Student: The target is an Arm DNA-binding domain-containing protein from Bacteroides, with this sequence: MEKQLFVKLSLNFNLRSFKDESVMAIIYAVVNFNGQQFKVNTNMKVYKPNWDYRNQKAKVEPYLTKQENLNNSIANKKIIEIREKFEELKLSLFNKSIDNITQMKGLRTIDCGRRKFSIMMQHHVLR

The starting antibody Fv is: VH: EVQLVQSGAEVKKPGSSVKVSCKASGGTFSDSGISWVRQAPGQGLEWMGVIFLSEDTANYAQKFQGRVTITADESTSTAYMELSSLRSEDTAVYYCARTSKSDSGRDSWGQGTLVTVSS VL: NFMLTQPHSVSESPGKTVTISCTRSSGDIGFQGVQWYQQRPGSAPTTVIYDSDDRASGVPDRFSGSIDSSSNSASLTISGLKTEDEADYYCQSRDTWTRTYVFGGGTKLTVL

The two are predicted to dock like this:
């Protein structure tokens, strides 16, 4: 009973792509769900040196161009939106897990597969 | 208004090092970058490196990586550029310049420092 | 990791308009921005344009900067040319990946 109620769910943001120095890196949401890791494209980009790895956000600084700061502010707004929607999804999954305990006493493992979770993330969080 | 005043001209022998200072006055020192640019006689401008004061980080052109060190002392509002293993082709006027857009109406270049490398 | 290409020289008569081009070989010139510097003989450079199209303090509005995204180029336009505009002009742009800068080769403007 004790471990099957717990949904282990975390969210981080990382960059992907280090090959072409002239292009922006893609910002990915890295989600851990019950021991499985998903990397989901946020559709936001930032130049790698403009990424704050500690705080997982794009830099907005006086020495950047106005176009860089605009892009980076939009990316940060999207990151905030994803975090907020992710917290909503966490609460929904927690409440659903409680309901599933009642049903699971009835014999069957309910499998939220990788694809179903990815679809929920796409629909609810990344839209 | 930001003004940049550089140290005086220097004559150096090959293989030695030179350290040029750039003192800023007026404006906000900590929210800008200080670039170093050189110009050999009859040549164009060549970017050497920058220090971003708010991050206390320096970035260098690949050509100078390993020979140039750019530092700053925020308490004295002074940036420094040290170039080591000098050669005759390092003979140039060395400029410091601001690279922050927040003070771009007051952006200035230092007066330049002639460094002559001769045997 | 990129180059900025400027014409070696341009010339035009007083009162006319001249445009100096600056083409970036890779990376979006608009995002990474362009600065323009003027250097008269024997003098330190001075900033004319920063952040692609903003004039430095004290620079007349006959100087303007612009970006053409389709050609990945910047332009410095000087209208109402005066003999005092005769100088070398350098563009500069940023390599955002390495947080370094590159100058163009410079353009000598002659006012005939």
């Amino acid at each position: 009973m004790e471990k099957q109620l717990f949904v282990k769910l975390s969210l981080n943001f990382n960059l992907r792509s280090f090959k072409d120095e002239s292009v922006m890196a893609i910002i990915y949401a890295v989600v851990n769900f019950n021991g499985q890791q998903f990397k989901v494209n946020t559709n936001m980009k930032v130049y790698k040196p403009n990424w704050d790895y500690r705080n997982q956000k794009a830099k907005v600084e006086p020495y950047l161009t106005k176009q860089e700061n605009l892009n980076n502010s939009i990316a940060n707004k999207k990151i905030i939106e994803i975090r907020e929607k992710f917290e909503e999804l966490k609460l929904s999954l927690f409440n659903k897990s409680i309901d599933n305990i009642t049903q699971m006493k009835g014999l069957r493992t309910i499998d939220c597969g990788r694809r179903k979770f990815s679809i929920m993330m796409q629909h609810h969080v990344l839209r | 208004e930001v003004q940049l005043v550089q140290s005086g001209a220097e004559v150096k022998k090959p293989g030695s090092s030179v350290k040029v200072s750039c003192k800023a006055s007026g404006g906000t020192f900590s929210d800008s970058g200080i670039s170093w640019v050189r110009q050999a006689p009859g040549q164009g401008l060549e970017w050497m490196g920058v220090i971003f004061l708010s991050e206390d980080t320096a970035n260098y052109a690949q050509k100078f990586q390993g020979r140039v060190t750019i530092t700053a002392d925020e308490s004295t509002s002074t940036a420094y550029m040290e170039l080591s293993s000098l050669r005759s082709e390092d003979t140039a006027v060395y400029y410091c310049a601001r690279t922050s857009k927040s003070d771009s109406g007051r952006d200035s270049w230092g007066q330049g420092t002639l460094v002559t490398v001769s045997s | 990791n990129f180059m900025l290409t400027q014409p070696h020289s341009v010339s035009e008569s007083p009162g006319k308009t001249v445009t100096i081009s600056c083409t970036r070989s890779s990376g979006d010139i608009g995002f990474q921005g362009v600065q323009w510097y003027q250097q008269r003989p024997g003098s330190a450079p001075t900033t004319v344009i920063y952040d692609s199209d903003d004039r430095a303090s004290g620079v007349p509005d006959r100087f303007s900067g612009s970006i053409d995204s389709s050609s990945n180029s910047a332009s410095l336009t000087i209208s109402g040319l005066k003999t005092e505009d005769e100088a070398d002009y350098y563009c500069q742009s940023r390599d955002t990946w390495t947080r370094t800068y590159v100058f163009g080769g410079g353009t000598k403007l002659t006012v005939l």

Tutor: Every structure and outcome here is a computer prediction, based on how a model rates the interface, and none is measured.

Student: Numbering sequentially along each chain, round 1 is VL D51S, in CDR-L2. What happens?

Tutor: It comes out far behind the start in the prediction. The aspartate rests against target T65 and K66 and hydrogen bonds to the K66 backbone. With serine, the model cannot place the antibody reliably, which suggests that a shorter, neutral side chain cannot maintain that hold.

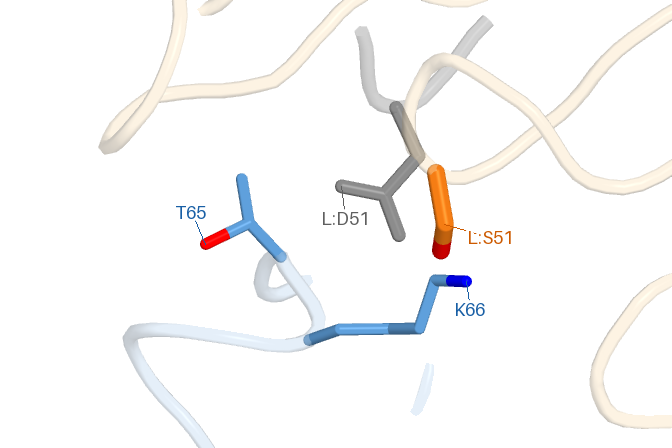
VL D51S beside target T65 and K66, with the old side chain gray, the new one orange and target residues blue. Throughout, dashed lines are the polar contacts of just the one model drawn; the text counts only contacts that most of the models share.

Student: Round 2 tries VL T96S, in CDR-L3.

Tutor: This comes out ahead and becomes the best design so far. Like threonine, serine lies against target Y47 and hydrogen bonds to E68, so the methyl group seems dispensable. VL W97 gains contact with target S22, while VH K101 loses its packing against P62 and VL R94 its bond to the Y63 backbone. These shifts do not clearly explain the gain.

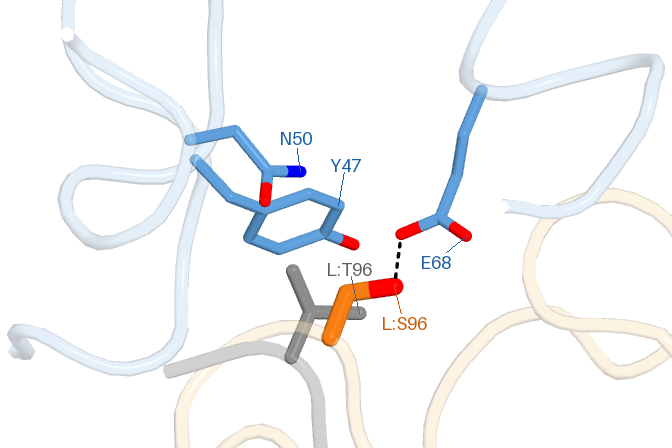
VL T96S with target Y47, N50 and E68.

Student: Building on that, what about VL R94T with VL S96K in round 3?

Tutor: The pair falls far behind. Both CDR-L3 positions normally engage target E68, the arginine through a salt bridge and the serine through a hydrogen bond. The variant has no dependable pose. Disrupting E68's partners is a plausible cause, though neither substitution can be singled out.

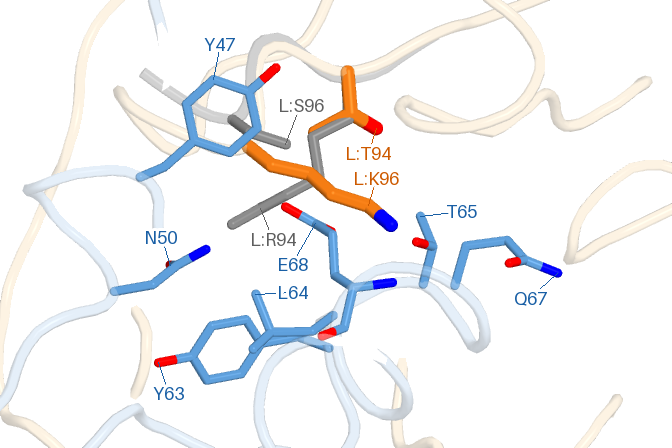
VL R94T and S96K laid onto the earlier design's pose, near target Y47, Y63 and E68.

Student: Round 4 is VL D54E, in CDR-L2.

Tutor: It finishes about level and is not kept. Either acid forms a salt bridge with target K66, so the extra length appears tolerated. New hydrogen bonds from VH K101 and VL W97 to the target backbone bring no clear advantage.

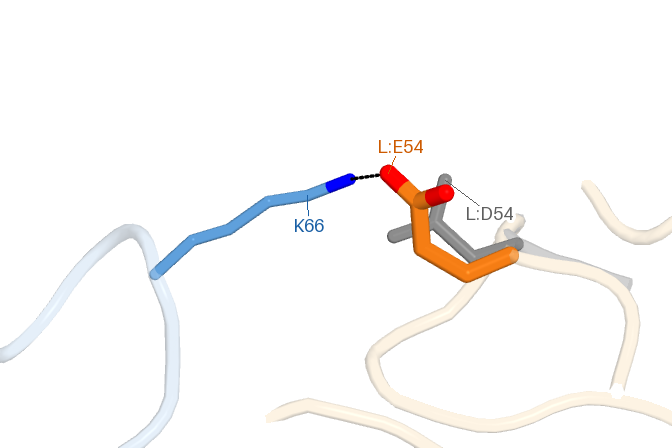
VL D54E beside target K66.

Student: How does round 5 fare, with VL D51H and VL R94Q?

Tutor: Far behind the best design so far. It replaces both the aspartate fitted against target T65 and K66 and the arginine paired with E68, and no convincing complex emerges. Histidine is bulkier and glutamine lacks the positive charge, so either could contribute.

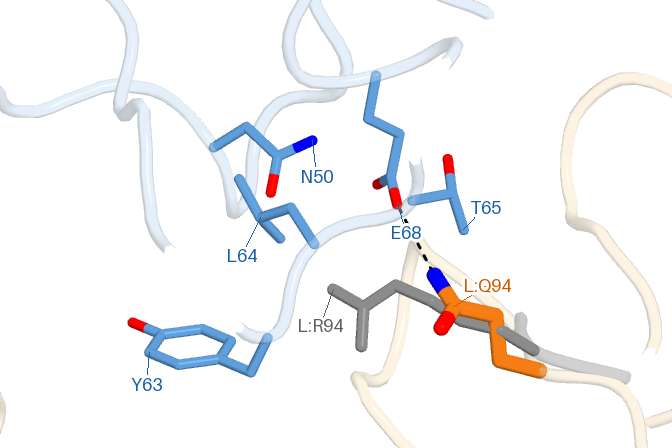
VL R94Q with target Y63, T65 and E68.

Student: Round 6 moves to CDR-L1 with VL F31S.

Tutor: That comes out behind. The phenylalanine ring nestles among target Y47, Q67, E68 and N71, bridging a loop and a helix. Serine keeps the backbone hydrogen bond to target T65 and adds a bond to Y47, but this apparently cannot replace the ring's broad packing.

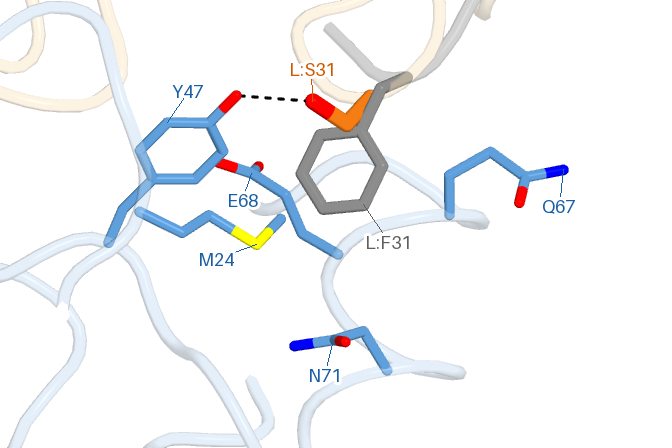
VL F31S among target M24, Y47, Q67, E68 and N71.

Student: And VH D31N, in CDR-H1, for round 7?

Tutor: The prediction is essentially unchanged, so aspartate stays. It only grazes target P62, and asparagine makes no lasting contact. The charge seems to matter little at this edge of the interface.

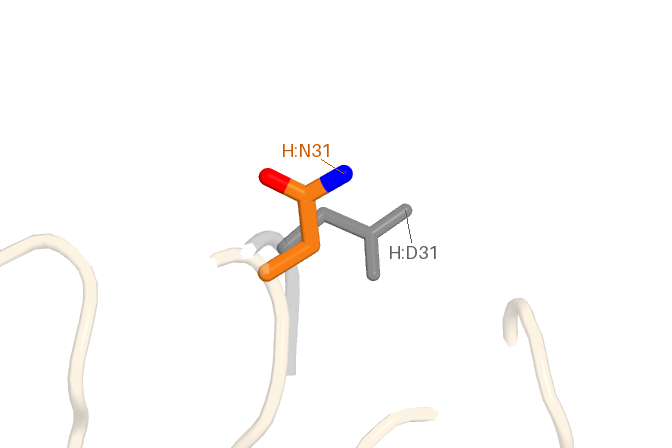
VH D31N, with no target residue close enough to draw.

Student: Round 8 combines VL Q32R and VL R94V.

Tutor: Together they land behind. In CDR-L1, glutamine merely brushes target Y47 and T65, whereas arginine hydrogen bonds to Y47. Valine gives up the salt bridge to target E68, and VL R99 picks one up while leaving P49. That replacement may cushion the loss, but the two substitutions' effects cannot be separated.

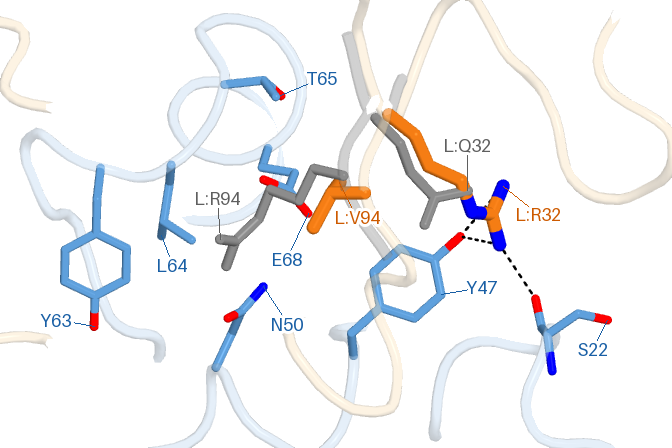
VL Q32R and R94V near target Y47, T65 and E68.

Student: What does VL G33S, in CDR-L1, do in round 9?

Tutor: It puts the design far behind. Glycine only skims target T65, yet with serine the model finds no reliable binding arrangement. There may be no room for a side chain, or the loop may need a backbone shape that glycine adopts most easily.

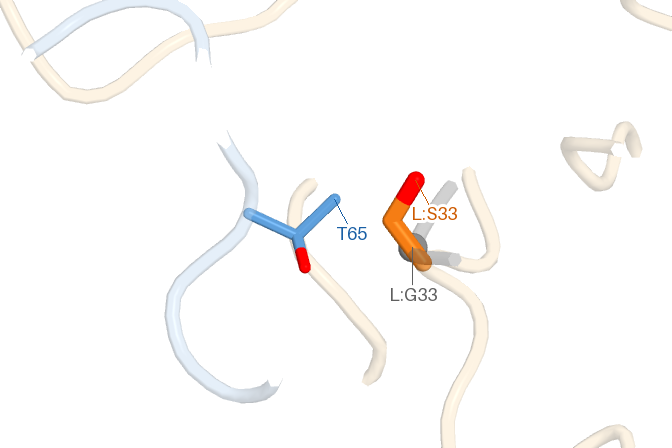
VL G33S beside target T65.

Student: Round 10 is VH T99I, in CDR-H3.

Tutor: It comes out roughly even and is not carried forward. Isoleucine packs against target Y63, which threonine hardly reaches. Meanwhile VL R99 trades its own packing on Y63 for hydrogen bonds to target N50 and the P49 backbone, so the changes may cancel.

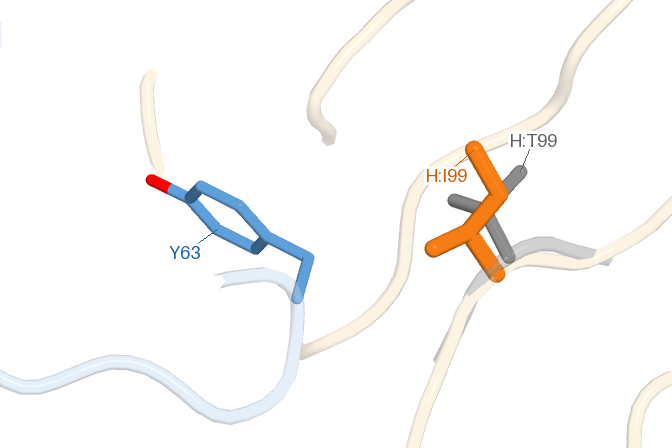
VH T99I beside target Y63.

Student: And round 11, VH D31E?

Tutor: Level again, leaving the best design so far unchanged. Glutamate, like aspartate, makes only glancing contact with target P62, consistent with a position that contributes little.

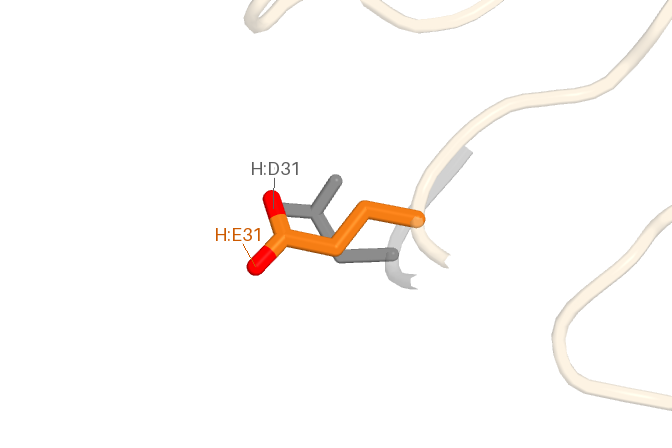
VH D31E, with no target residue near enough to show.

Student: Round 12 pairs VL R94N with VL R99M.

Tutor: This drops far behind in the prediction. VL R94 supplies the salt bridge to target E68, while VL R99 lies against P49 and Y63 and hydrogen bonds to the latter. With both replaced, the pose is too uncertain to read. Losing the E68 pairing fits earlier rounds, though methionine may contribute too.

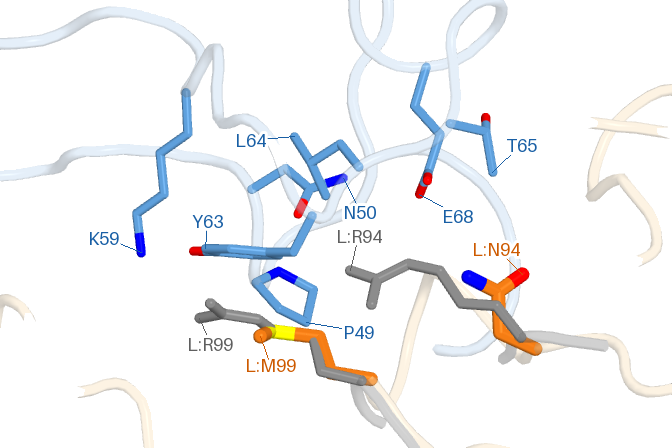
VL R94N and R99M laid onto the earlier design's pose, near target P49, K59, Y63 and E68.

Student: In round 13, what comes of VH S100G with VL D51N?

Tutor: They come out behind. The CDR-H3 position has only faint contact around target P62 either way. Asparagine at VL 51 still touches target K66, but the hydrogen bonds to it and the packing on T65 disappear. That looks the likelier cause, and hints that even a close mimic of aspartate falls short.

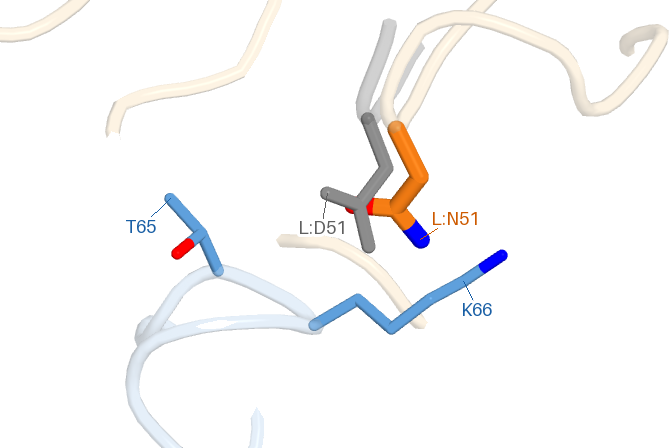
VL D51N with target T65 and K66.

Student: Round 14 tries VL R99Q, in CDR-L3.

Tutor: It moves ahead and becomes the best design so far. Arginine contacts target P49 and Y63, but holds its positive charge near target K59. Glutamine lets go of Y63, stays against P49 and hydrogen bonds to that residue's backbone. Relief of charge repulsion, along with the new bond, probably explains the gain.

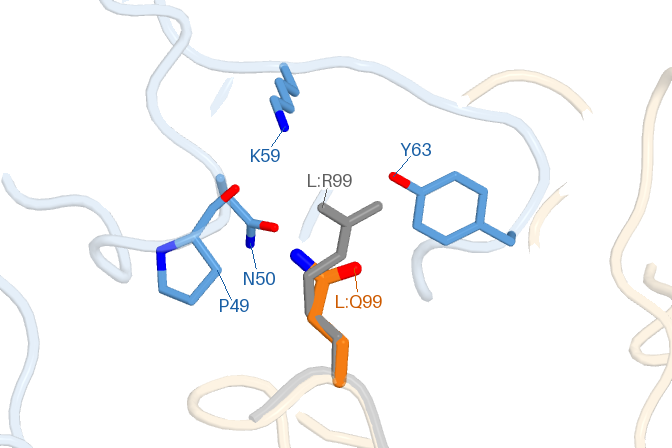
VL R99Q with target P49, N50, K59 and Y63.

Student: From there, round 15 makes VL G33N and VL D51I.

Tutor: The result trails far behind. Both original residues sit by target T65, and the aspartate also hydrogen bonds to K66. The variant cannot be placed with confidence. Asparagine may crowd the glycine's space, while isoleucine's side chain cannot hydrogen bond, and both positions have already proved sensitive on their own.

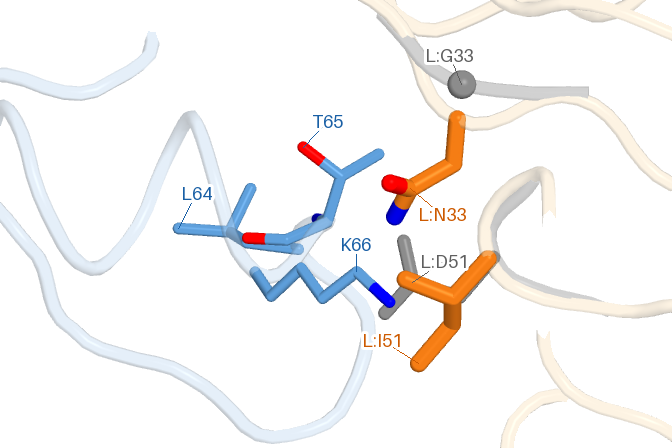
VL G33N and D51I laid onto the earlier design's pose, beside target L64, T65 and K66.

Student: What about VH S54Y with VL Q99I in round 16?

Tutor: That also comes out far behind. The CDR-H2 serine lightly touches target E61 and Y63, while tyrosine finds no stable contact. Isoleucine keeps the packing on target P49 but loses the backbone hydrogen bond, and VL R94 stops packing against E68. Either the lost bond or tyrosine's bulk could be responsible.

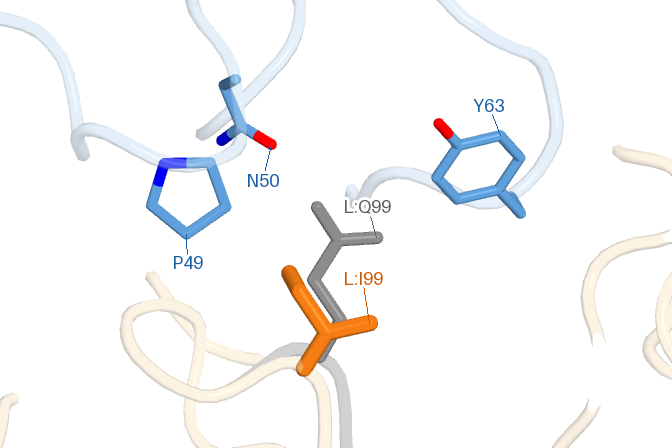
VL Q99I with target P49, N50 and Y63.

Student: Round 17 combines VH E55D and VL W97S.

Tutor: This pair comes out ahead, and both are kept. In CDR-H2, aspartate preserves glutamate's salt bridge to target K59 and its packing and hydrogen bond with Y63, while remaining near the like-charged E61. In CDR-L3, tryptophan lies against target E21, S22 and K48, whereas serine meets S22 and Y47. VH S54 also gains a hydrogen bond to target E61. Smaller side chains may let the loops settle better, but neither substitution is tested alone.

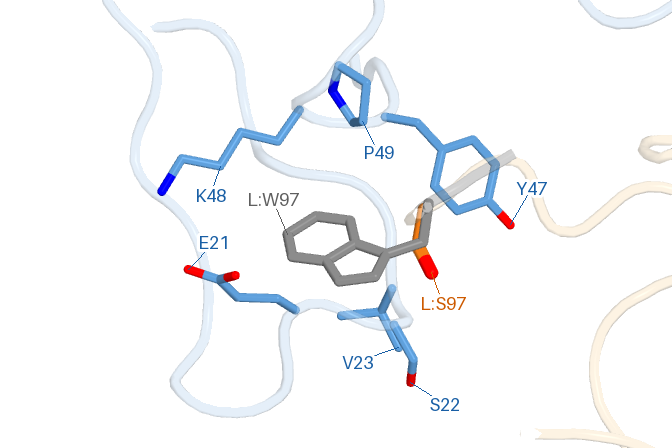
VL W97S near target E21, S22, Y47 and K48.

Student: Which design is best overall?

Tutor: The one carrying VH E55D with VL T96S, W97S and R99Q. It comes out far ahead of the start in the prediction, with a confidently modelled interface: VH: EVQLVQSGAEVKKPGSSVKVSCKASGGTFSDSGISWVRQAPGQGLEWMGVIFLSDDTANYAQKFQGRVTITADESTSTAYMELSSLRSEDTAVYYCARTSKSDSGRDSWGQGTLVTVSS VL: NFMLTQPHSVSESPGKTVTISCTRSSGDIGFQGVQWYQQRPGSAPTTVIYDSDDRASGVPDRFSGSIDSSSNSASLTISGLKTEDEADYYCQSRDSSTQTYVFGGGTKLTVL

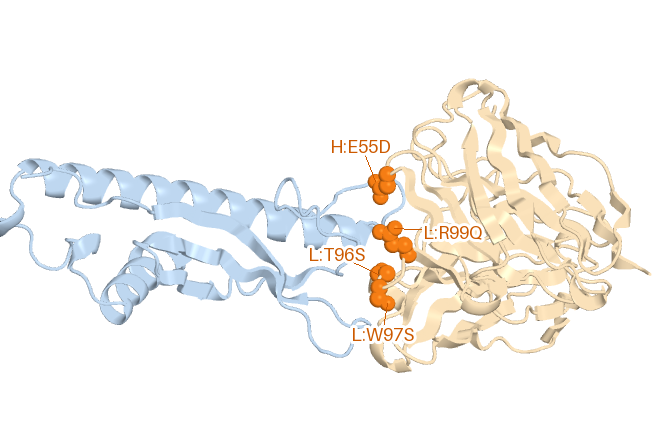
The final complex, with the target pale blue, the binder pale orange and side chains that differ from the start as orange spheres.

Student: So what does this target want from a binder?

Tutor: The predictions favor acidic residues around target K66: aspartate at VL 51 for the backbone hydrogen bond, and salt bridges from VL 53 and 54, where 54 accepts either acid. They favor phenylalanine at VL 31 spanning target Y47 and the helix, with glycine at VL 33. Target E68 is best served by VL S96 and R94, although the arginine is only ever replaced alongside another substitution.

Around target K59 and Y63, the favored design has an aromatic ring at VH 52 and an acid at VH 55. It places neutral, polar glutamine at VL 99 against target P49, and small serines at VH 54 and VL 97, with the evidence for those serines coming from paired substitutions. VH 31 and VH 99 appear tolerant of the changes tried. The predictions argue against replacing VL D51 or R94, adding a side chain at VL 33, stripping the ring from VL 31, or keeping a positive charge at VL 99 near target K59.